# Design review: a nanobody against an actinomycete globin

The target is a globin family protein from Actinomycetes.

Target sequence: MEDHRDRGTHRRDRMTERTESLFDAVGGMAALRRLSDTFYEGVLADPLLAPVFADFTRTHIEHVAVWLAEVFGGPADFTARLGGHQALLRSHLGLSITEEQRVRWMELMTTAVEKEFPDDALLRRRVLEYFDWGTRIARDVSAGSEGDDLGEPGPTPRWGWDGLT

Starting nanobody, numbered sequentially rather than by an antibody scheme: EVQLVESGGGLVQPGGSLRLSCAASGFTIFTYIMAWFRQAPGKEREFVAESWSEESADYGASVVGRFTMSRDDSKNTVYLQMNSLRAEDTAVYYCAAGKTDFFRNEYDYWGQGTLVTVSS

Co-folded model of the target and the binder:
Amino acid sequence: MEDHRDRGTHRRDRMTERTESLFDAVGGMAALRRLSDTFYEGVLADPLLAPVFADFTRTHIEHVAVWLAEVFGGPADFTARLGGHQALLRSHLGLSITEEQRVRWMELMTTAVEKEFPDDALLRRRVLEYFDWGTRIARDVSAGSEGDDLGEPGPTPRWGWDGLT
Amino acid sequence: EVQLVESGGGLVQPGGSLRLSCAASGFTIFTYIMAWFRQAPGKEREFVAESWSEESADYGASVVGRFTMSRDDSKNTVYLQMNSLRAEDTAVYYCAAGKTDFFRNEYDYWGQGTLVTVSS
């Protein structure tokens, strides 16, 4: 016979009063550039991840910040200048990212968020939820081949205080 | 037809300055990463600078602090301002254009180059 207990009040934080974008809340492009710099410094020094990112340049690191700006509700420059969602996904083809690598990536990003983003627990959680969601997609796409047809992936995902918008 | 045409090379004394230009035709540089490379006699081609927007540039270690890359997307042209020139900066300088890839660089178009000679 199973023992059923009420789990108590379901706690869910609703930030209906947070009307600024995640882009503004993290501190705009300056904060995203610092995040990207700090994160990839760690990645390039990590033996598990460095082989995947060995050819990363400062331009690639900047493009990560531009992508995140668009995702978080800032300027849509990745779509306008850098090939948009299709180009982002296509860049991952053939990398064969393992789950161990994805988890390490998340560990390094969590550290970078804690270092570079405001001390705002809800903001940090929402941002890290995007990264967890996004890296699972990147891992799955990376198992494909360079010539694969990704179809029409739709516009850049937008992430807000309630997750995917 | 796609072309990249460099200009502004020449002879200059050590410590001097030169400004190179690269005019693009047959495509719009707006969606391209634009770059400068150089090749000295007997050496491999060396990365000098790259830029994806008017607000962005990145540099090779041998030139950082002395060279400034800029671009004018409305004129379809990029520039390289070279200051504090040294003899080891003597090379043919090439303009290049490529598309974004997150994990590797590939430059699709190349100019014919312009010679810079730094000599007393």

All structures here are predictions, and each edit's effect on binding is inferred from them rather than measured.

## Step 1: isoleucine 33 to aspartate

Ile33, in the binder's CDR1, rests against target His63. With aspartate in its place, computed binding improves over the starting design, and this variant becomes the reference. Asp33 only grazes target His63 and Leu82, while binder Asn105 gains a hydrogen bond to the backbone of target Asp55. A carboxylate may suit the neighbouring histidine better than a hydrocarbon does.

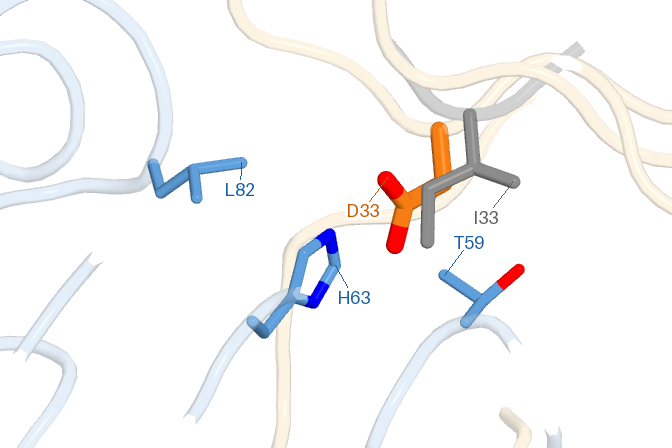
Isoleucine 33 (gray) to aspartate (orange), with target Thr59, His63 and Leu82 in blue. Here and below, any dashes link polar atoms that lie close in one sampled model; only those that persist from model to model count as bonds in the text.

## Step 2: phenylalanine 103 to aspartate

Phe103, in CDR3, nestles among target Val52, Phe53, Ser91, His92 and Leu95. The aspartate variant is predicted to engage the target far less strongly than the reference and is dropped. It has no reliable placement on the target. Trading an aromatic ring for a charge in this largely hydrophobic patch is the likely cost.

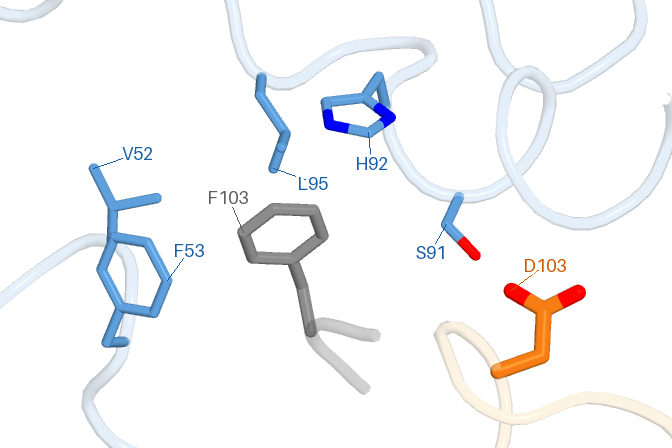
Phenylalanine 103 to aspartate, overlaid on the reference complex, with target Val52, Phe53, Ser91, His92 and Leu95.

## Step 3: phenylalanine 102 to glycine

Phe102, also in CDR3, lies against target His63, Val64, Phe78 and Leu88, and its backbone hydrogen-bonds to target Ser91. Prediction places the glycine variant far below the reference, so Phe102 stays. The binding arrangement becomes uncertain. Glycine removes the ring and adds flexibility to the loop, and either could contribute.

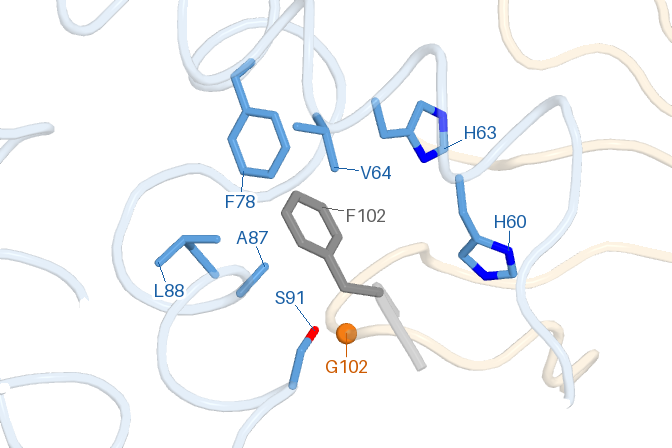
Phenylalanine 102 to glycine, overlaid on the reference complex, with target residues including His63, Val64, Phe78 and Leu88.

## Step 4: glycine 98 to lysine

Gly98, in CDR3, makes no consistent contact with the target. Changing it to lysine tightens the binder's modelled grip, and Lys98 joins Asp33 in the reference. The lysine just brushes target His60. Binder Phe102 now reaches target Trp67, and binder Asn105 settles against His60 while losing its bond to target Asp55. So light a contact hardly explains the gain, which may come from a shift in the loop.

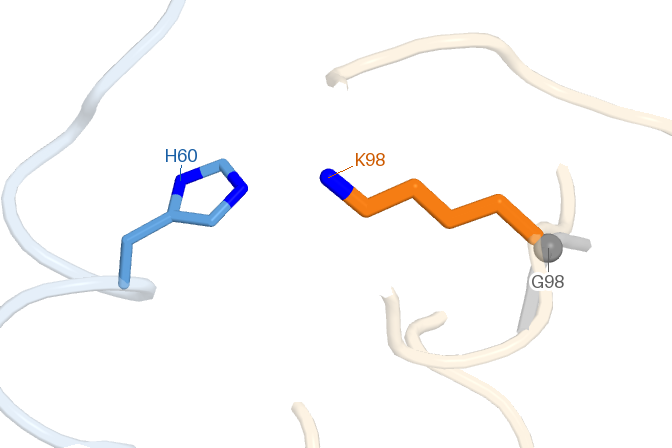
Glycine 98 to lysine, with target His60.

## Step 5: phenylalanine 103 to histidine

This edit puts a smaller, more polar ring where binder Phe103 meets target Val52, Phe53, Ser91, His92 and Leu95. Against the reference, it is expected to lose heavily on binding and is not kept. His103 still touches Phe53 and Leu95 and hydrogen-bonds to the Ser91 backbone, but gives up Val52 and His92. Binder Phe102 gains packing against Ser91 and loses target Trp67. The new bond apparently cannot replace the hydrophobic fit.

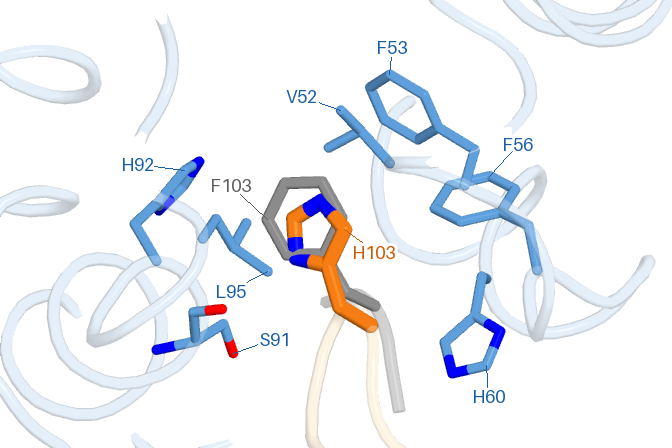
Phenylalanine 103 to histidine, with target residues including Val52, Phe53, Ser91, His92 and Leu95.

## Step 6: serine 56 to threonine

Ser56, in CDR2, has no lasting partner on the target. Threonine is predicted roughly to tie on binding, and the reference keeps serine. Thr56 only skims target Arg33 and Glu62, so the added methyl group probably lies too near the edge of the interface to matter.

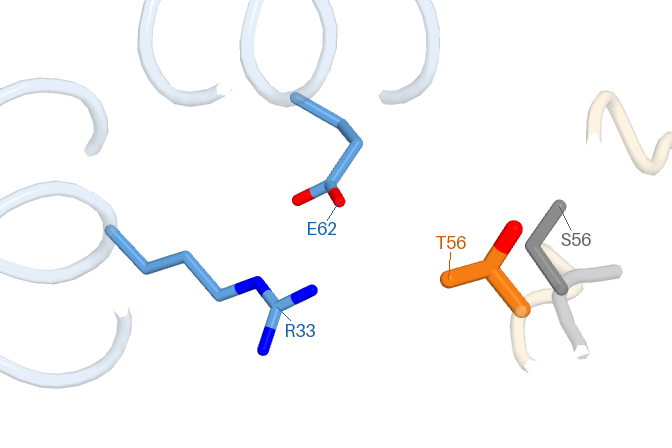
Serine 56 to threonine, with target Arg33 and Glu62.

## Step 7: arginine 104 to histidine

Arg104, in CDR3, lies against target Glu146 in a salt bridge and hydrogen-bonds to the backbones of target Ser91 and Leu93. Its own backbone bonds to target His60. The computed effect of histidine is strongly negative for binding, so the reference stands. Of those contacts, only the His60 bond survives. Binder Asp101 loses target Ser91, and binder Phe102 trades packing against target Trp67 for Ser91. Histidine, shorter and mostly neutral, probably lacks the reach and charge this site needs.

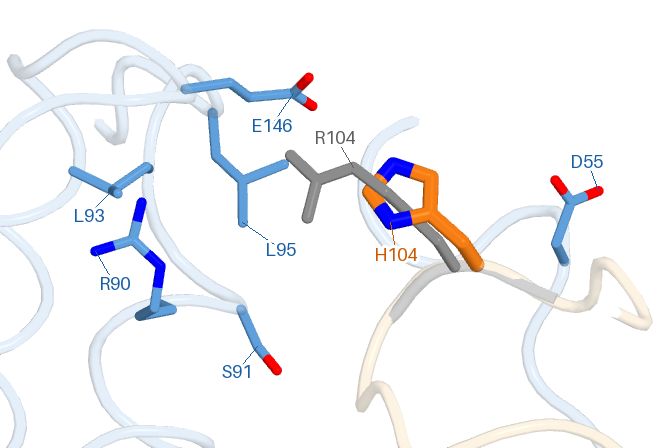
Arginine 104 to histidine, with target residues including Ser91, Leu93 and Glu146.

## Step 8: aspartate 33 to asparagine

Binder Asp33 is in light contact with target Thr59, His63 and Leu82. The asparagine variant is modelled as engaging the target much less strongly than the reference and is set aside. Its position is too uncertain to assign contacts. Since asparagine keeps nearly the same shape, the result suggests that the negative charge matters.

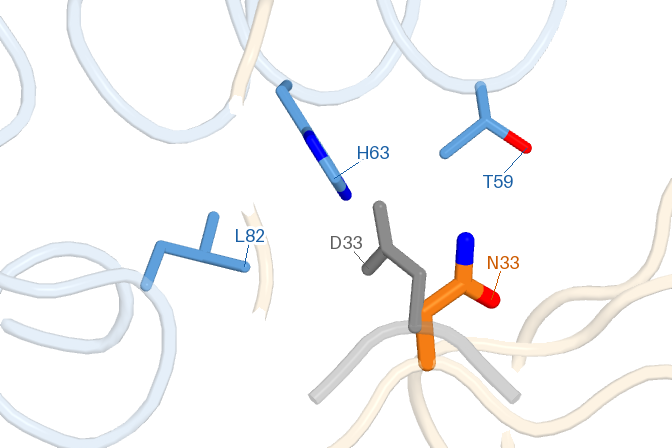
Aspartate 33 to asparagine, with target Thr59, His63 and Leu82.

## Step 9: asparagine 105 to leucine

Asn105, in CDR3, leans on target His60. With the reference as the baseline, leucine sharply lowers predicted affinity and is not carried forward. No dependable complex emerges. Leucine is similar in size but its side chain cannot hydrogen-bond, so the polar amide may help hold the loop against the target.

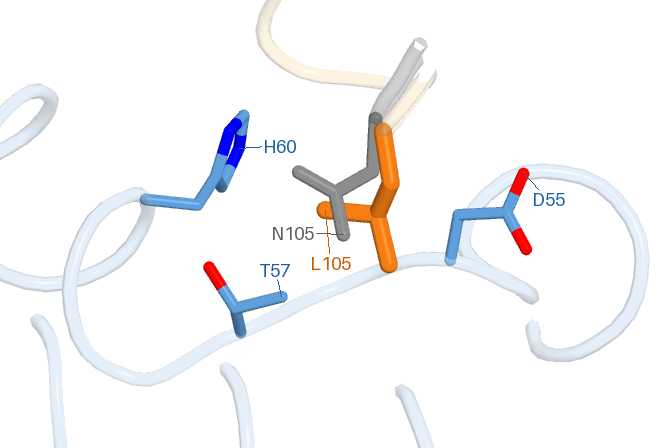
Asparagine 105 to leucine, with target Asp55, Thr57 and His60.

## Step 10: aspartate 101 to tyrosine

Asp101, in CDR3, touches target Ser91 and hydrogen-bonds through its backbone to target His60. Modelling puts the tyrosine variant far below the reference, and Asp101 is retained. The variant cannot be placed with confidence. Tyrosine could in principle make the same backbone bond, so its bulk or the missing charge is the likelier cause.

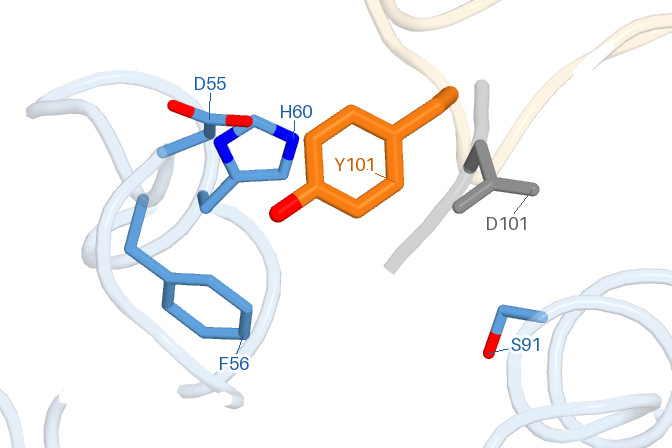
Aspartate 101 to tyrosine, with target Asp55, Phe56, His60 and Ser91.

## Step 11: asparagine 105 to alanine

Binder Asn105, which contacts target His60, is trimmed to alanine. The predicted grip loosens greatly, leaving the reference unchanged. There is no trustworthy arrangement from which to read contacts. With both a small and a larger nonpolar replacement faring badly, the amide itself appears important.

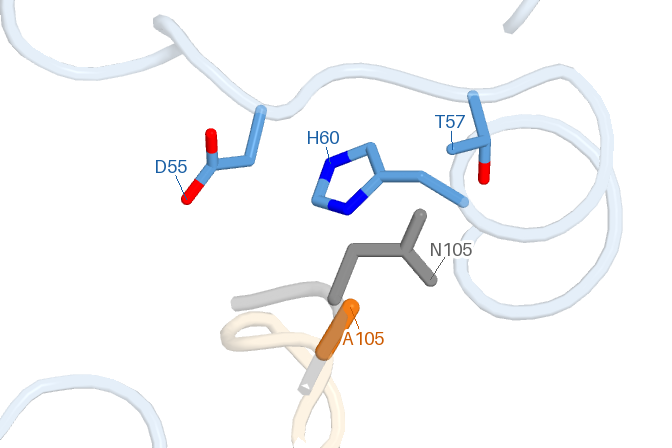
Asparagine 105 to alanine, with target Asp55, Thr57 and His60.

## Step 12: aspartate 58 to glycine

Asp58, in the binder's CDR2, lies alongside target Arg58 and forms a salt bridge with it. Glycine is expected to lose to the reference by a wide margin and is discarded. Where this variant sits is unresolved. Loss of the charge pair is a plausible reason, though a more flexible backbone could also play a part.

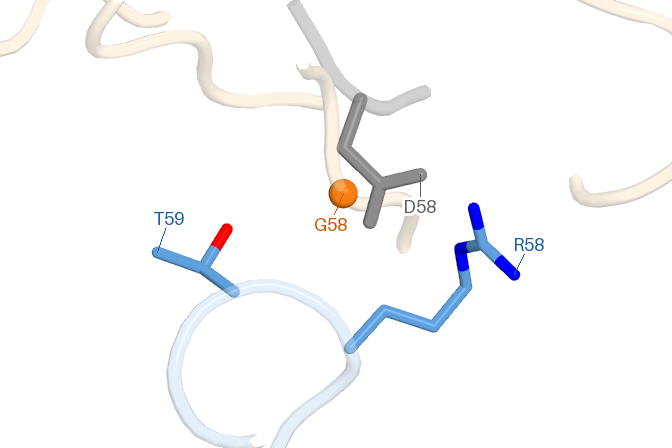
Aspartate 58 to glycine, with target Arg58 and Thr59.

## Step 13: threonine 100 to leucine

Thr100, in CDR3, sits against target His63 and Leu82. Relative to the reference, leucine is computed to be very unfavorable for binding and is not adopted. Leu100 keeps both contacts and adds target Phe78, but binder Asp101 loses target Ser91 and binder Phe102 loses target Trp67. The larger side chain seems to gain its contact by displacing its neighbours.

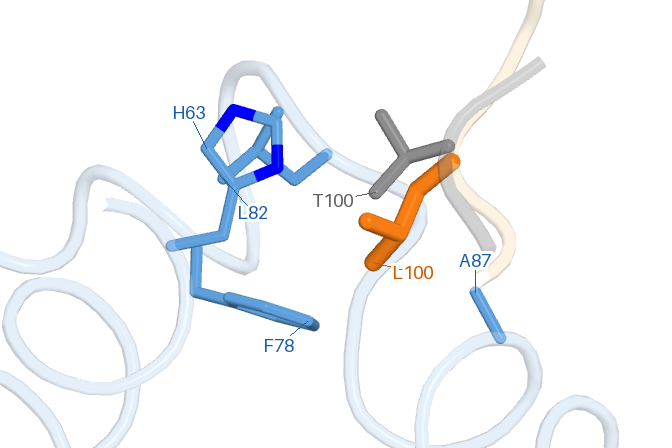
Threonine 100 to leucine, with target His63, Phe78, Leu82 and Ala87.

## Step 14: aspartate 33 to leucine

Leucine replaces binder Asp33, which grazes target Thr59, His63 and Leu82. The variant is predicted to hold the target far more weakly than the reference, so aspartate stays. Leu33 keeps only a faint contact with Thr59. Binder Glu50, Thr100 and Asp101 lose their packing against target Thr59, His63 and Ser91, respectively, although binder Phe102 gains packing against Ser91 and a backbone hydrogen bond to target His60. The pattern again points to a preference for a carboxylate near His63.

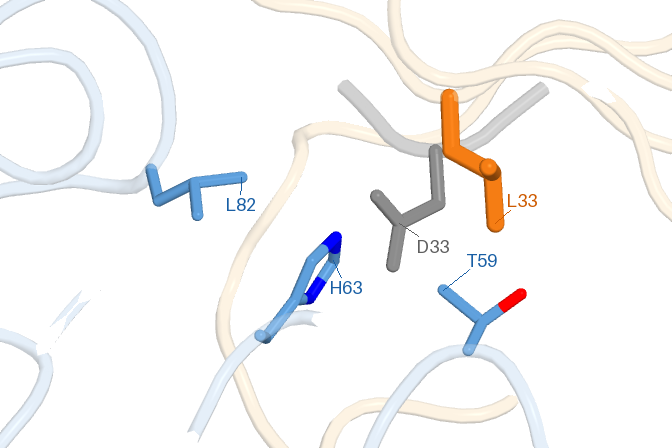
Aspartate 33 to leucine, with target Thr59, His63 and Leu82.

## Step 15: threonine 100 to alanine

This edit shrinks binder Thr100, which touches target His63 and Leu82. Alanine raises predicted affinity above the reference and is kept. Ala100 retains only Leu82, so added contact does not explain the gain. Taken with the leucine result, it suggests a tight spot where a small side chain lets its neighbours settle.

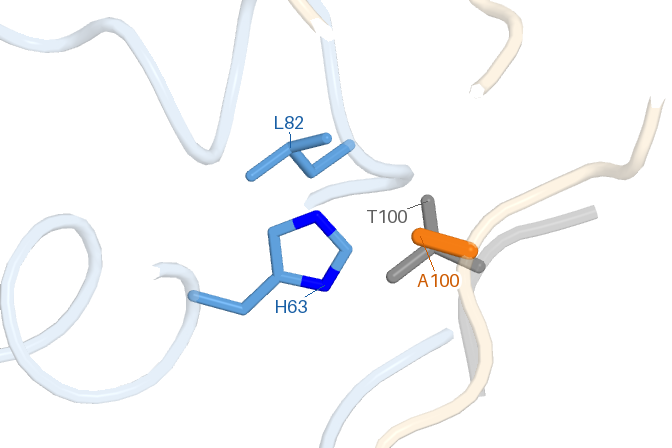
Threonine 100 to alanine, with target His63 and Leu82.

## The edits together

The best design combines isoleucine 33 to aspartate, glycine 98 to lysine and threonine 100 to alanine. Its predicted binding is far better than that of the starting design, and its interface is modelled with confidence.

Final sequence: EVQLVESGGGLVQPGGSLRLSCAASGFTIFTYDMAWFRQAPGKEREFVAESWSEESADYGASVVGRFTMSRDDSKNTVYLQMNSLRAEDTAVYYCAAKKADFFRNEYDYWGQGTLVTVSS

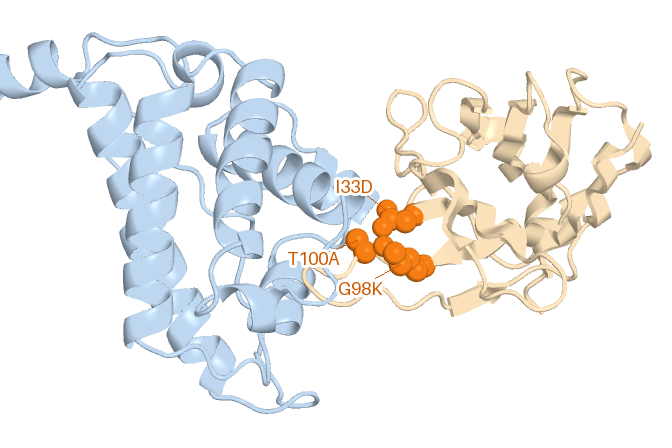
The final complex, with the target pale blue, the binder pale orange and the side chains that differ from the start as orange spheres.

## What this target wants from a binder

The predictions favor a CDR3 anchored by phenylalanines: Phe102 against target His63, Val64, Phe78 and Leu88, and Phe103 in the patch around target Phe53 and Leu95. Around them, they favor binder Asp101, Arg104 and Asn105, all of which contact target His60. Position 100 does best with a small side chain, and lysine is preferred to glycine at 98, perhaps indirectly.

They also favor well-placed charges: binder Arg104 with target Glu146, binder Asp58 beside target Arg58, and binder Asp33, which hydrogen-bonds to target His63 in the final model. Binder Phe30, Thr31, Trp52 and Asp73 gather around target Arg81, with Trp52 also spanning target Glu62, His63 and Val66, and binder Glu50 bonds to target Thr59. Preferences at those binder positions around Arg81 and Thr59 are untested.

The predictions argue against removing the ring at 102, polar replacements at 103, bulk at 100, tyrosine at 101, nonpolar residues at 105, and loss of charge at 33, 58 or 104.